# A nanobody against a Greek key crystallin domain

A lysine projects from a loop of the target, a beta/gamma crystallin 'Greek key' domain-containing protein from Bacillales, placing a positive charge beside strands rich in aromatic and aliphatic side chains. This surface was the site for a ranked series of nanobody mutants. All structures and changes in binding came from computational assessment of predicted interfaces, and none was measured.

Target sequence: MIYNHLGYDLDVRASVNTFYEHINGDGHKYTLLSGESQEYVGDWWNDRISSVRVGPKTLVILFEHRGFKGRIKYLENLGDTPQLFNIHQGWSNDKISSIVTYRLC

Starting nanobody: QVQLQESGGGLVQPGGSLRLSCAASGFTGIQGFDSWVRQAPGEGREWVSSIIWSDWDTYYDDSVKGRFTIARDNVKNTLYLLMDSLKSDDTAVYYCTTLRYDERRGRFNPVWGQGTQVTVSS

Co-folded model of the target and the binder:
Amino acid sequence: MIYNHLGYDLDVRASVNTFYEHINGDGHKYTLLSGESQEYVGDWWNDRISSVRVGPKTLVILFEHRGFKGRIKYLENLGDTPQLFNIHQGWSNDKISSIVTYRLC
Amino acid sequence: QVQLQESGGGLVQPGGSLRLSCAASGFTGIQGFDSWVRQAPGEGREWVSSIIWSDWDTYYDDSVKGRFTIARDNVKNTLYLLMDSLKSDDTAVYYCTTLRYDERRGRFNPVWGQGTQVTVSS
């Protein structure tokens, strides 16, 4: 049985991920719930994301190109509270175009 | 159900080479990508390289470009990472992972292997 009597996926708690224009959670922002993805972040957000607050028990995967292509950065929060990641260093500085989020447990 | 098993890790001197393998079973998708990811003690998981199923494009982190090569054998359903010119900074547990869209759930599900240790030390 893929699903059980207790609400199938075993963890239905919402987990919120916040994407910020500037480092340290600053500037304009928007959210995705864990499990959501964006094949393209949109014209305004393309190449603008500089920090991400990853929700509890969540993996955020950042992609250089639209359509989940290009170089990848993994932001993994195994904890029970949101965790902020600055992504301004290396290849990911202002280069993010698509995103996958996944609830770990 | 997809299962991934890495092998080929070991202890090697700086400048040495290794080939990692990742055998996949239960695999039925036709869209997605495969990756190698590594994790050193006390560090987060760091993406190394990916190969895209639809067009066979390959991508590498800047720290490994020119030294590592990702390849896939579709007959054996096996992903490889050929590592040359190894440095101490490459010491880590290496995982293969695959990201496939789960149409029943409407979301991507990453699947991870168990990992294989690579140690580069003089």
């Amino acid at each position: 049985m893929i699903y059980n009597h207790l609400g199938y996926d075993l963890d239905v708690r919402a987990s919120v991920n916040t994407f910020y224009e500037h480092i340290n959670g600053d500037g304009h922002k928007y959210t995705l719930l864990s499990g959501e993805s964006q094949e393209y972040v949109g014209d305004w957000w393309n190449d603008r994301i500089s920090s991400v607050r990853v929700g509890p028990k969540t993996l955020v995967i950042l992609f250089e190109h639209r359509g989940f292509k290009g170089r990848i950065k993994y932001l993994e929060n195994l904890g029970d509270t949101p965790q902020l990641f600055n992504i301004h260093q290396g290849w990911s500085n202002d280069k993010i175009s698509s995103i996958v989020t996944y609830r770990l447990c | 159900q997809v299962q991934l098993q890495e092998s080929g890790g070991g202890l090697v001197q700086p400048g040495g080479s290794l080939r990692l393998s990742c055998a996949a079973s239960g695999f039925t998708g036709i869209q997605g990508f495969d990756s190698w990811v590594r994790q050193a003690p006390g560090e987060g998981r760091e993406w190394v390289s990916s190969i895209i199923w639809s067009d066979w494009d390959t991508y590498y982190d800047d720290s490994v470009k020119g030294r590592f090569t990702i390849a896939r054998d579709n007959v054996k359903n096996t992903l490889y990472l050929l590592m040359d010119s190894l440095k101490s900074d490459d010491t880590a547990v290496y995982y293969c992972t695959t990201l496939r869209y789960d149409e029943r759930r409407g979301r991507f599900n990453p699947v991870w292997g168990q990992g294989t240790q690579v140690t580069v030390s003089s």

Residues are numbered sequentially along each chain, without an antibody numbering scheme. The lysine, target K69, faced the binder's CDR2, while CDR3 reached target V100 and Y102. Binder framework residues V37, W47 and W112 gathered around target Y74. Each mutant was made from, and compared with, the best design so far, called the parent.

## R104W

Tryptophan replaced R104, a CDR3 residue with no lasting target contact. The substitution had no net effect on predicted binding. The tryptophan also found no steady partner, which probably explains why so different a side chain mattered so little.

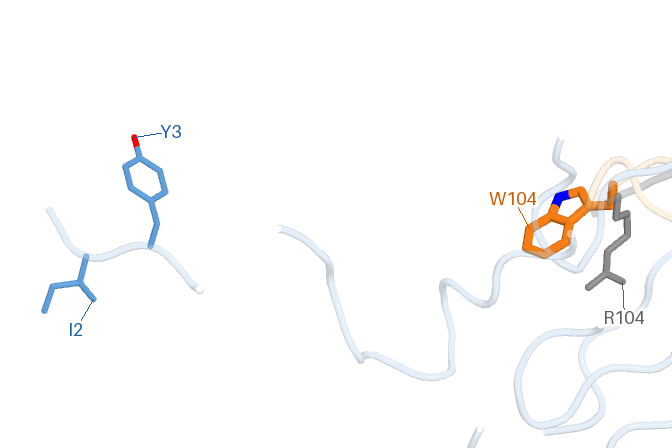
R104W near target I2 and Y3, with the old side chain gray, the new one orange and target residues blue. Here and below, any dashes link polar atoms that lie close in one sampled model; some don't hold up in repeat predictions, and the text doesn't count them.

## T97V

T97, at the base of CDR3, grazed target Y74 and was changed to valine. The mutant was predicted to bind more loosely than the parent. Valine grazed the same ring, but binder F108 lost contact with target S37. Since the two side chains are similar in shape, the threonine hydroxyl may have helped position CDR3.

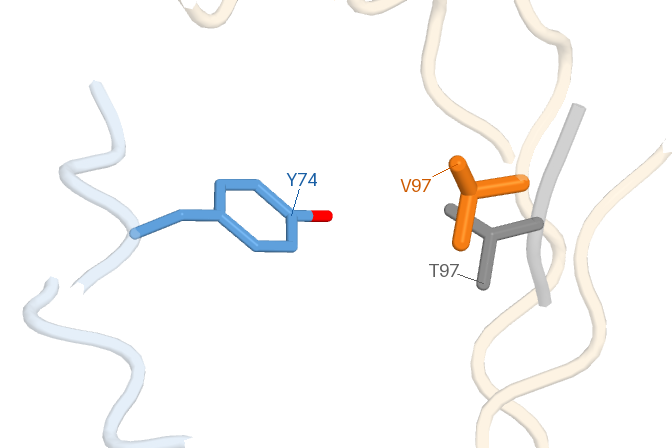
T97V beside target Y74.

## D55E

D55 in CDR2, which formed a salt bridge with target K69, was lengthened to glutamate. Predicted affinity worsened greatly, and the complex could not be modelled reliably. The charge was unchanged, so the bridge or the loop's shape may depend on aspartate's shorter reach.

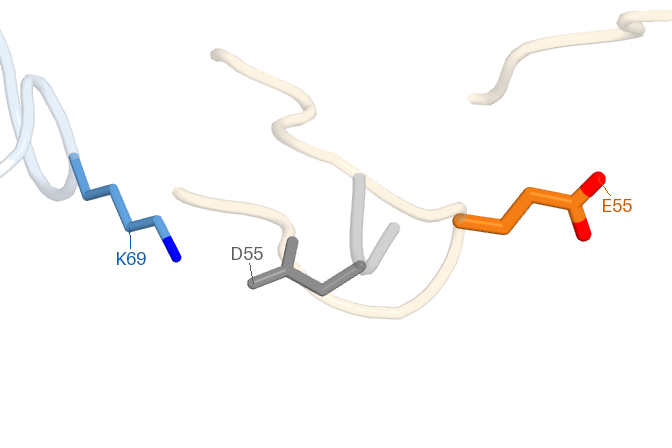
D55E laid onto the parent's pose, with target K69.

## Y59N

Asparagine replaced Y59, a CDR2 residue resting against target G70. The modelled interaction lost much of its strength, and no dependable binding geometry emerged. Glycine leaves backbone accessible to a flat ring, and a small amide probably could not cover that surface.

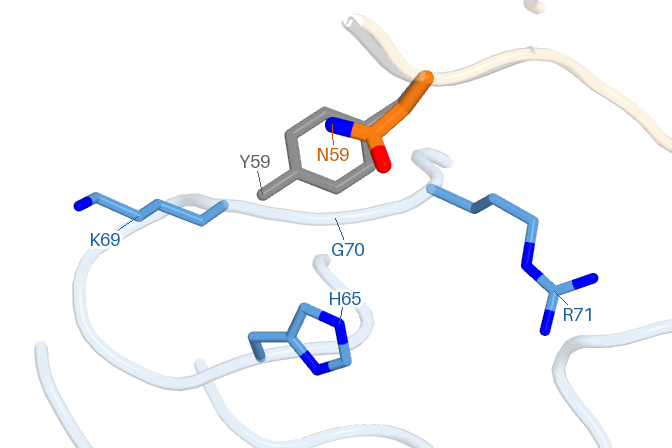
Y59N laid onto the parent's pose, with target H65, K69, G70 and R71.

## L99F

L99 in CDR3 lay against target V100 and was enlarged to phenylalanine. This left predicted binding about as it was. The ring met target I61 instead, and binder F108 lost target S37, suggesting that packing had shifted without improving. The starting design remained the parent.

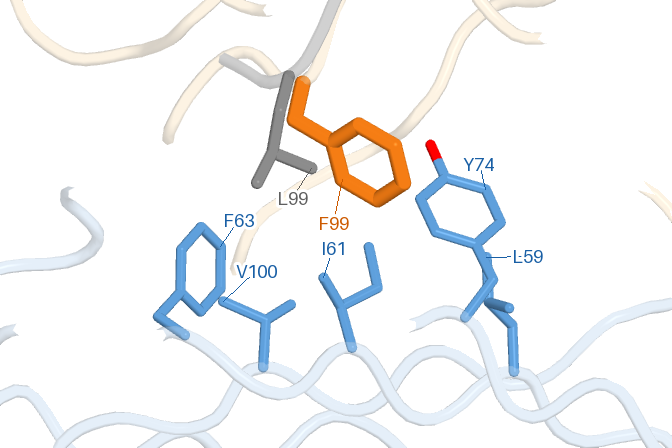
L99F among target L59, I61, F63, Y74 and V100.

## N109Y

Tyrosine replaced N109, which contacted target Y102 from CDR3. The prediction was a gain in binding, and this mutant became the parent. Y109 kept the same partner, plausibly offering it more nonpolar surface than the amide had. Elsewhere, binder I52 gained contact with target K69 and binder Y59 with target H65, while the salt bridge from binder R45 to target E76 disappeared.

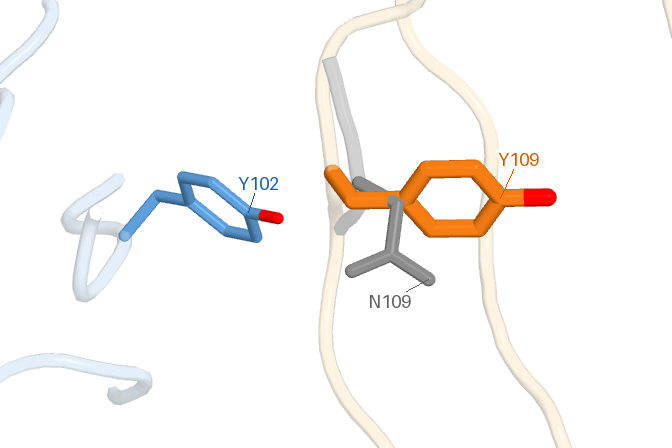
N109Y beside target Y102.

## P110A

The neighboring P110, also set against target Y102, was changed to alanine. A large impairment of predicted binding followed, leaving the nanobody's placement uncertain. Alanine may have been too small to maintain the contact with the tyrosine.

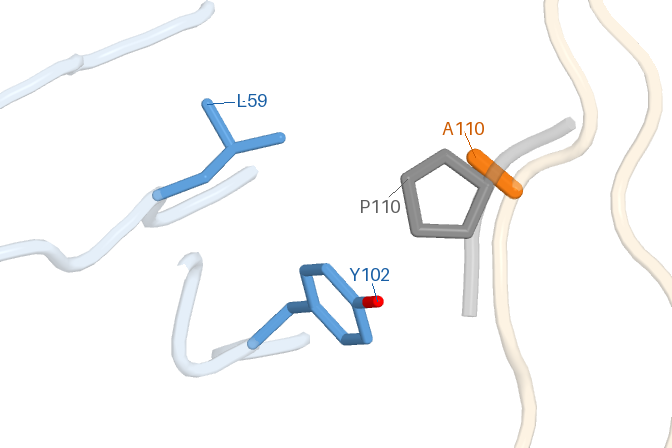
P110A laid onto the parent's pose, with target L59 and Y102.

## F33V

F33 in CDR1 pressed against target F63 and I72 and was reduced to valine. The mutant was predicted to bind more tightly and became the parent. Valine only brushed target F68 and I72, but binder L99 now reached target F63. The bulky ring may have hindered the fit of its neighbors, despite making contacts of its own.

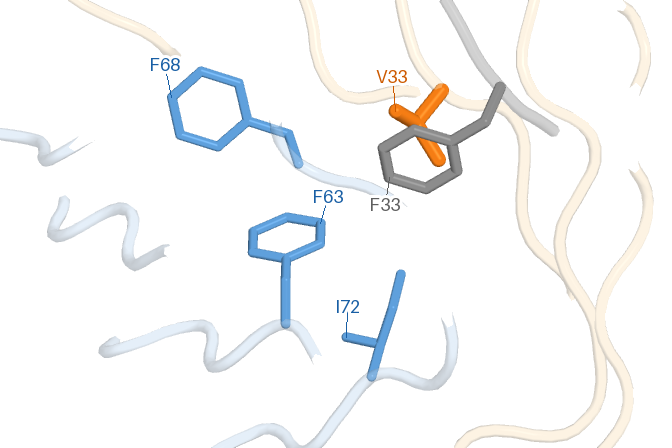
F33V with target F63, F68 and I72.

## P110L

Leucine replaced binder P110, which still lay against target Y102. Predicted affinity was maintained, and the parent was kept. Leucine took over the contact, although binder Y109 lost its hold on the same ring. Set beside the alanine result in an earlier parent, this suggested that nonpolar bulk mattered more than proline's rigidity.

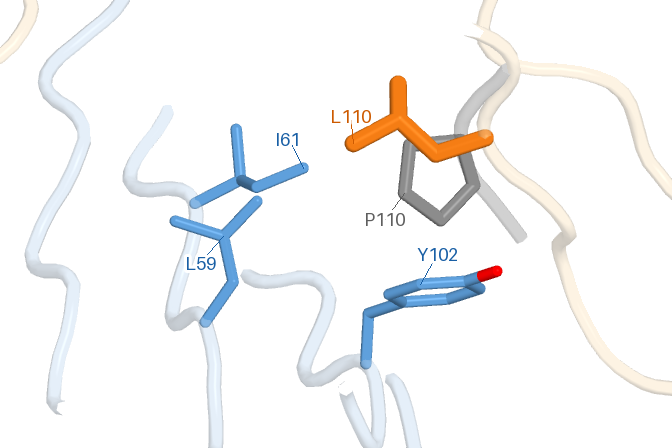
P110L with target L59, I61 and Y102.

## G32I

G32 in CDR1, which had no persistent target contact, was changed to isoleucine. The modelled interaction gained strength, and the substitution was carried forward. Isoleucine lightly touched target F68, while binder L99 lost target F63. These contacts hardly explain the gain, though replacing a flexible glycine may have steadied the loop.

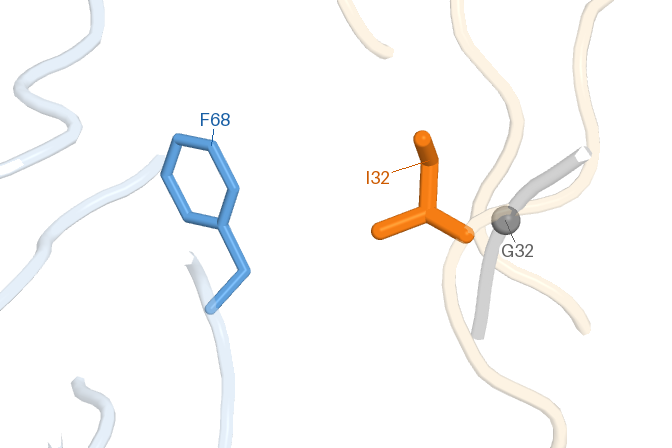
G32I beside target F68.

## I32Y

The new I32, at the edge of target F68, was exchanged for tyrosine. Predicted binding stayed much as it was, so isoleucine remained. Tyrosine lay more fully against F68, implying that closer contact there added little once glycine had been replaced.

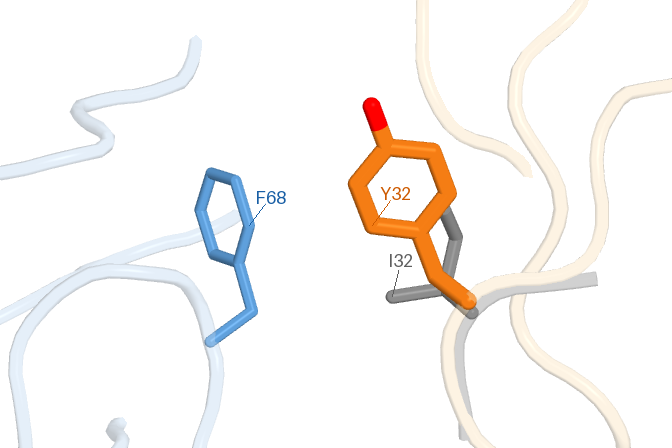
I32Y beside target F68.

## S54D

Aspartate replaced S54, a CDR2 residue in marginal contact with target K69. The prediction was no change in binding, and serine was kept. D54 did form a salt bridge with the lysine, but binder D55 already paired with that charge. The cost of stripping water from another carboxylate may have cancelled the attraction.

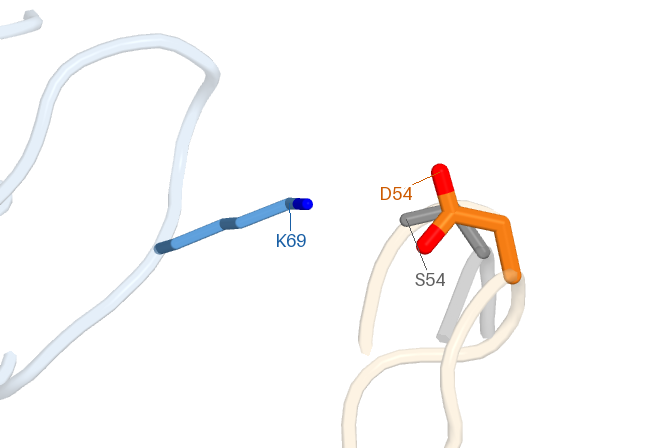
S54D beside target K69.

## Y109L

Binder Y109, resting on target Y102, was changed to leucine. No net effect on binding was predicted, and the parent stood. Leucine preserved the contact, suggesting that an aromatic ring was not required here.

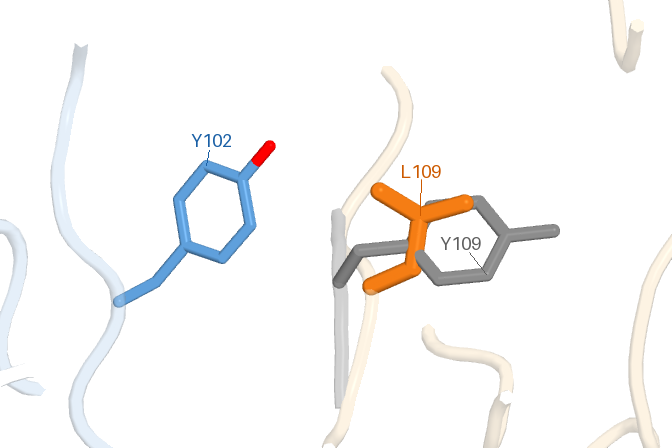
Y109L beside target Y102.

## Y59Q

Binder Y59, which now spanned target H65, K69 and G70, was replaced by glutamine. The mutant was expected to bind more loosely than the parent. Glutamine retained only G70, and binder D62 lost its salt bridge with target R71.

Binder V33, L99 and R45 gained contacts with target I72, F63 and E76, respectively, but these did not compensate. As with asparagine, an amide seemed a poor substitute for the broad ring.

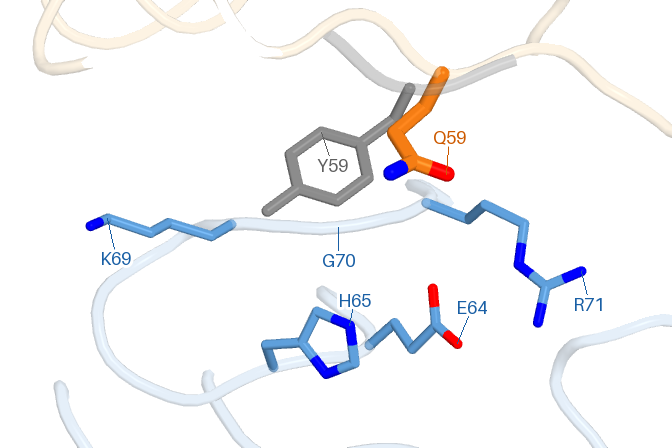
Y59Q with target E64, H65, K69, G70 and R71.

## D102S

Serine replaced binder D102, a CDR3 residue without a steady partner on the target. Computed affinity held level, and the substitution was not retained. Serine likewise made no lasting contact, so the charge probably contributed little to recognition.

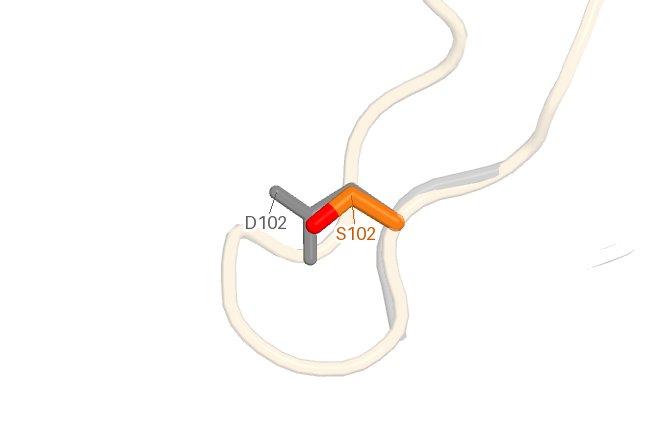
D102S, with no target residue close enough to be drawn.

## D55I

Binder D55, the salt bridge partner of target K69, was changed to isoleucine. The modelled interaction weakened sharply, and no trustworthy arrangement of the complex was found. Isoleucine cannot pair with a lysine's charge. Together with the glutamate result, this pointed to a need for both negative charge and short length.

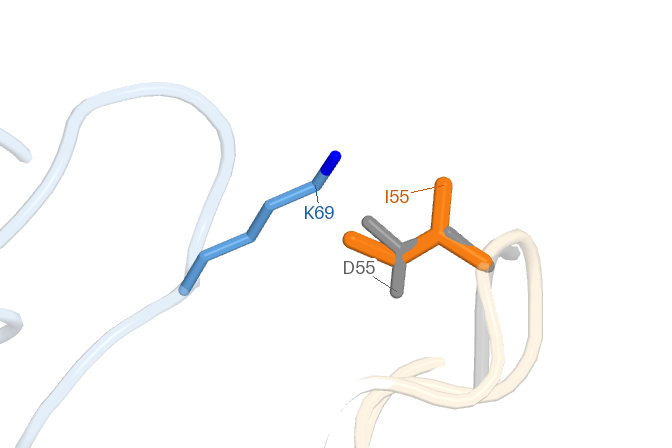
D55I laid onto the parent's pose, with target K69.

## W53Y

W53 in CDR2 made no consistent target contact and was changed to tyrosine. This left predicted binding as it was, and tryptophan stayed. Tyrosine also remained clear of the target, so the choice between these rings apparently mattered little.

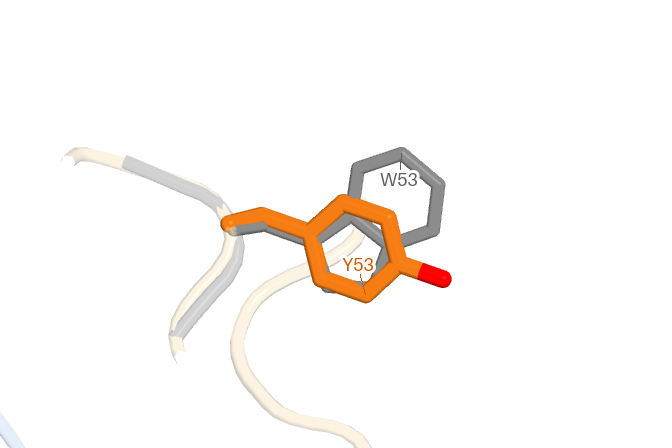
W53Y, with no target residue close enough to be drawn.

## Y109V

Valine replaced binder Y109 at its contact with target Y102. The prediction was again no change in binding, and tyrosine was retained. Even this short side chain reached Y102. Tyrosine, leucine and valine all offer more hydrophobic surface than asparagine, the likeliest reason for their similar standing.

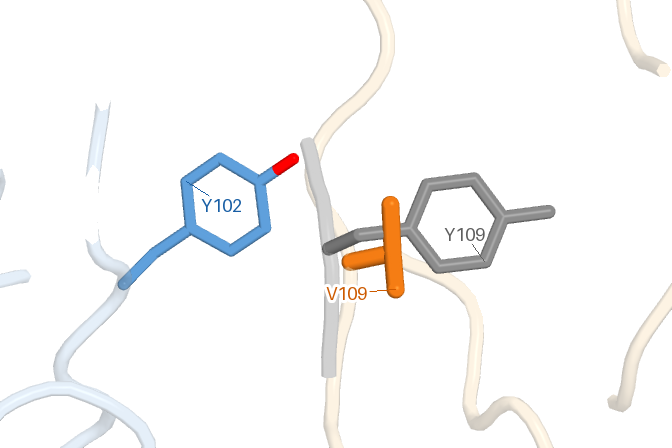
Y109V beside target Y102.

## S35R

S35 in CDR1, which skimmed target I72 and Y74, was enlarged to arginine. Predicted binding was severely impaired, and the nanobody could not be placed with confidence. A long, charged side chain probably found neither room nor a countercharge against this hydrophobic strand.

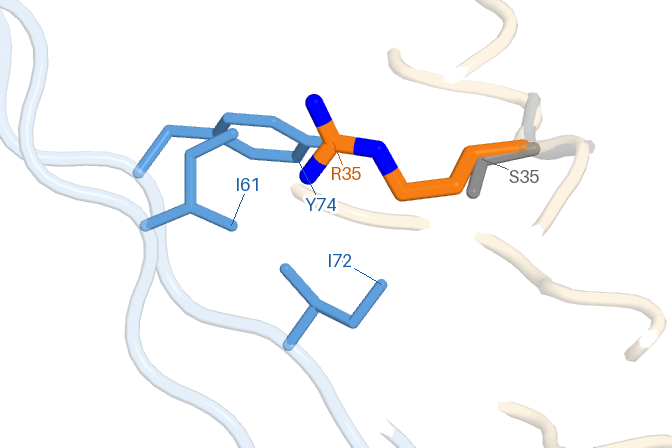
S35R laid onto the parent's pose, with target I61, I72 and Y74.

## The resulting design and the target's preferences

The best design combined G32I, F33V and N109Y. Its predicted binding was far better than that of the starting nanobody, and its interface was modelled with confidence.

Final nanobody: QVQLQESGGGLVQPGGSLRLSCAASGFTGIQIVDSWVRQAPGEGREWVSSIIWSDWDTYYDDSVKGRFTIARDNVKNTLYLLMDSLKSDDTAVYYCTTLRYDERRGRFYPVWGQGTQVTVSS

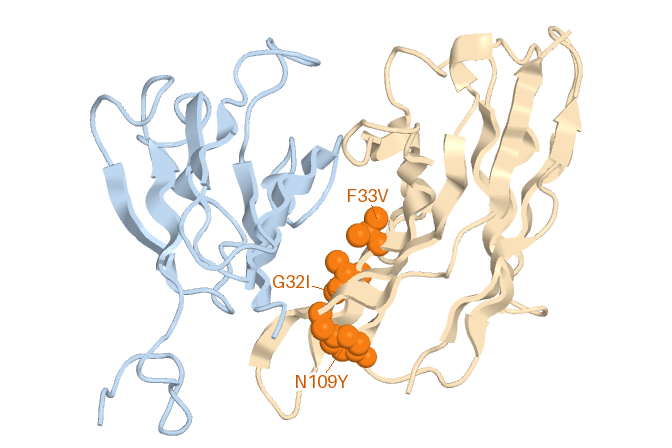
The final complex, with the target pale blue, the binder pale orange and the side chains that differ from the start as orange spheres.

At the target's loop, the predictions favor aspartate at binder position 55 to pair with target K69, and tyrosine at 59 to cover target H65, K69 and G70. Binder I52 also meets the lysine, and binder D62 bridges to target R71. On the strands, binder V37, W47 and W112 surround target Y74, while binder L99 and F108 cover target V100. Of these supporting residues, only L99 was varied.

Against target Y102, the predictions favor hydrophobic surface at binder position 109 and proline or leucine at 110. In CDR1 they favor isoleucine or tyrosine over glycine at 32, and valine over phenylalanine at 33. They offer no reward for an extra acid at 54 or for the changes tried at binder positions 53, 102 and 104. They weigh against lengthening or neutralizing D55, placing an amide at 59, trimming 110 to alanine, replacing the hydroxyl of T97, and introducing arginine at 35 beside the target's hydrophobic strand.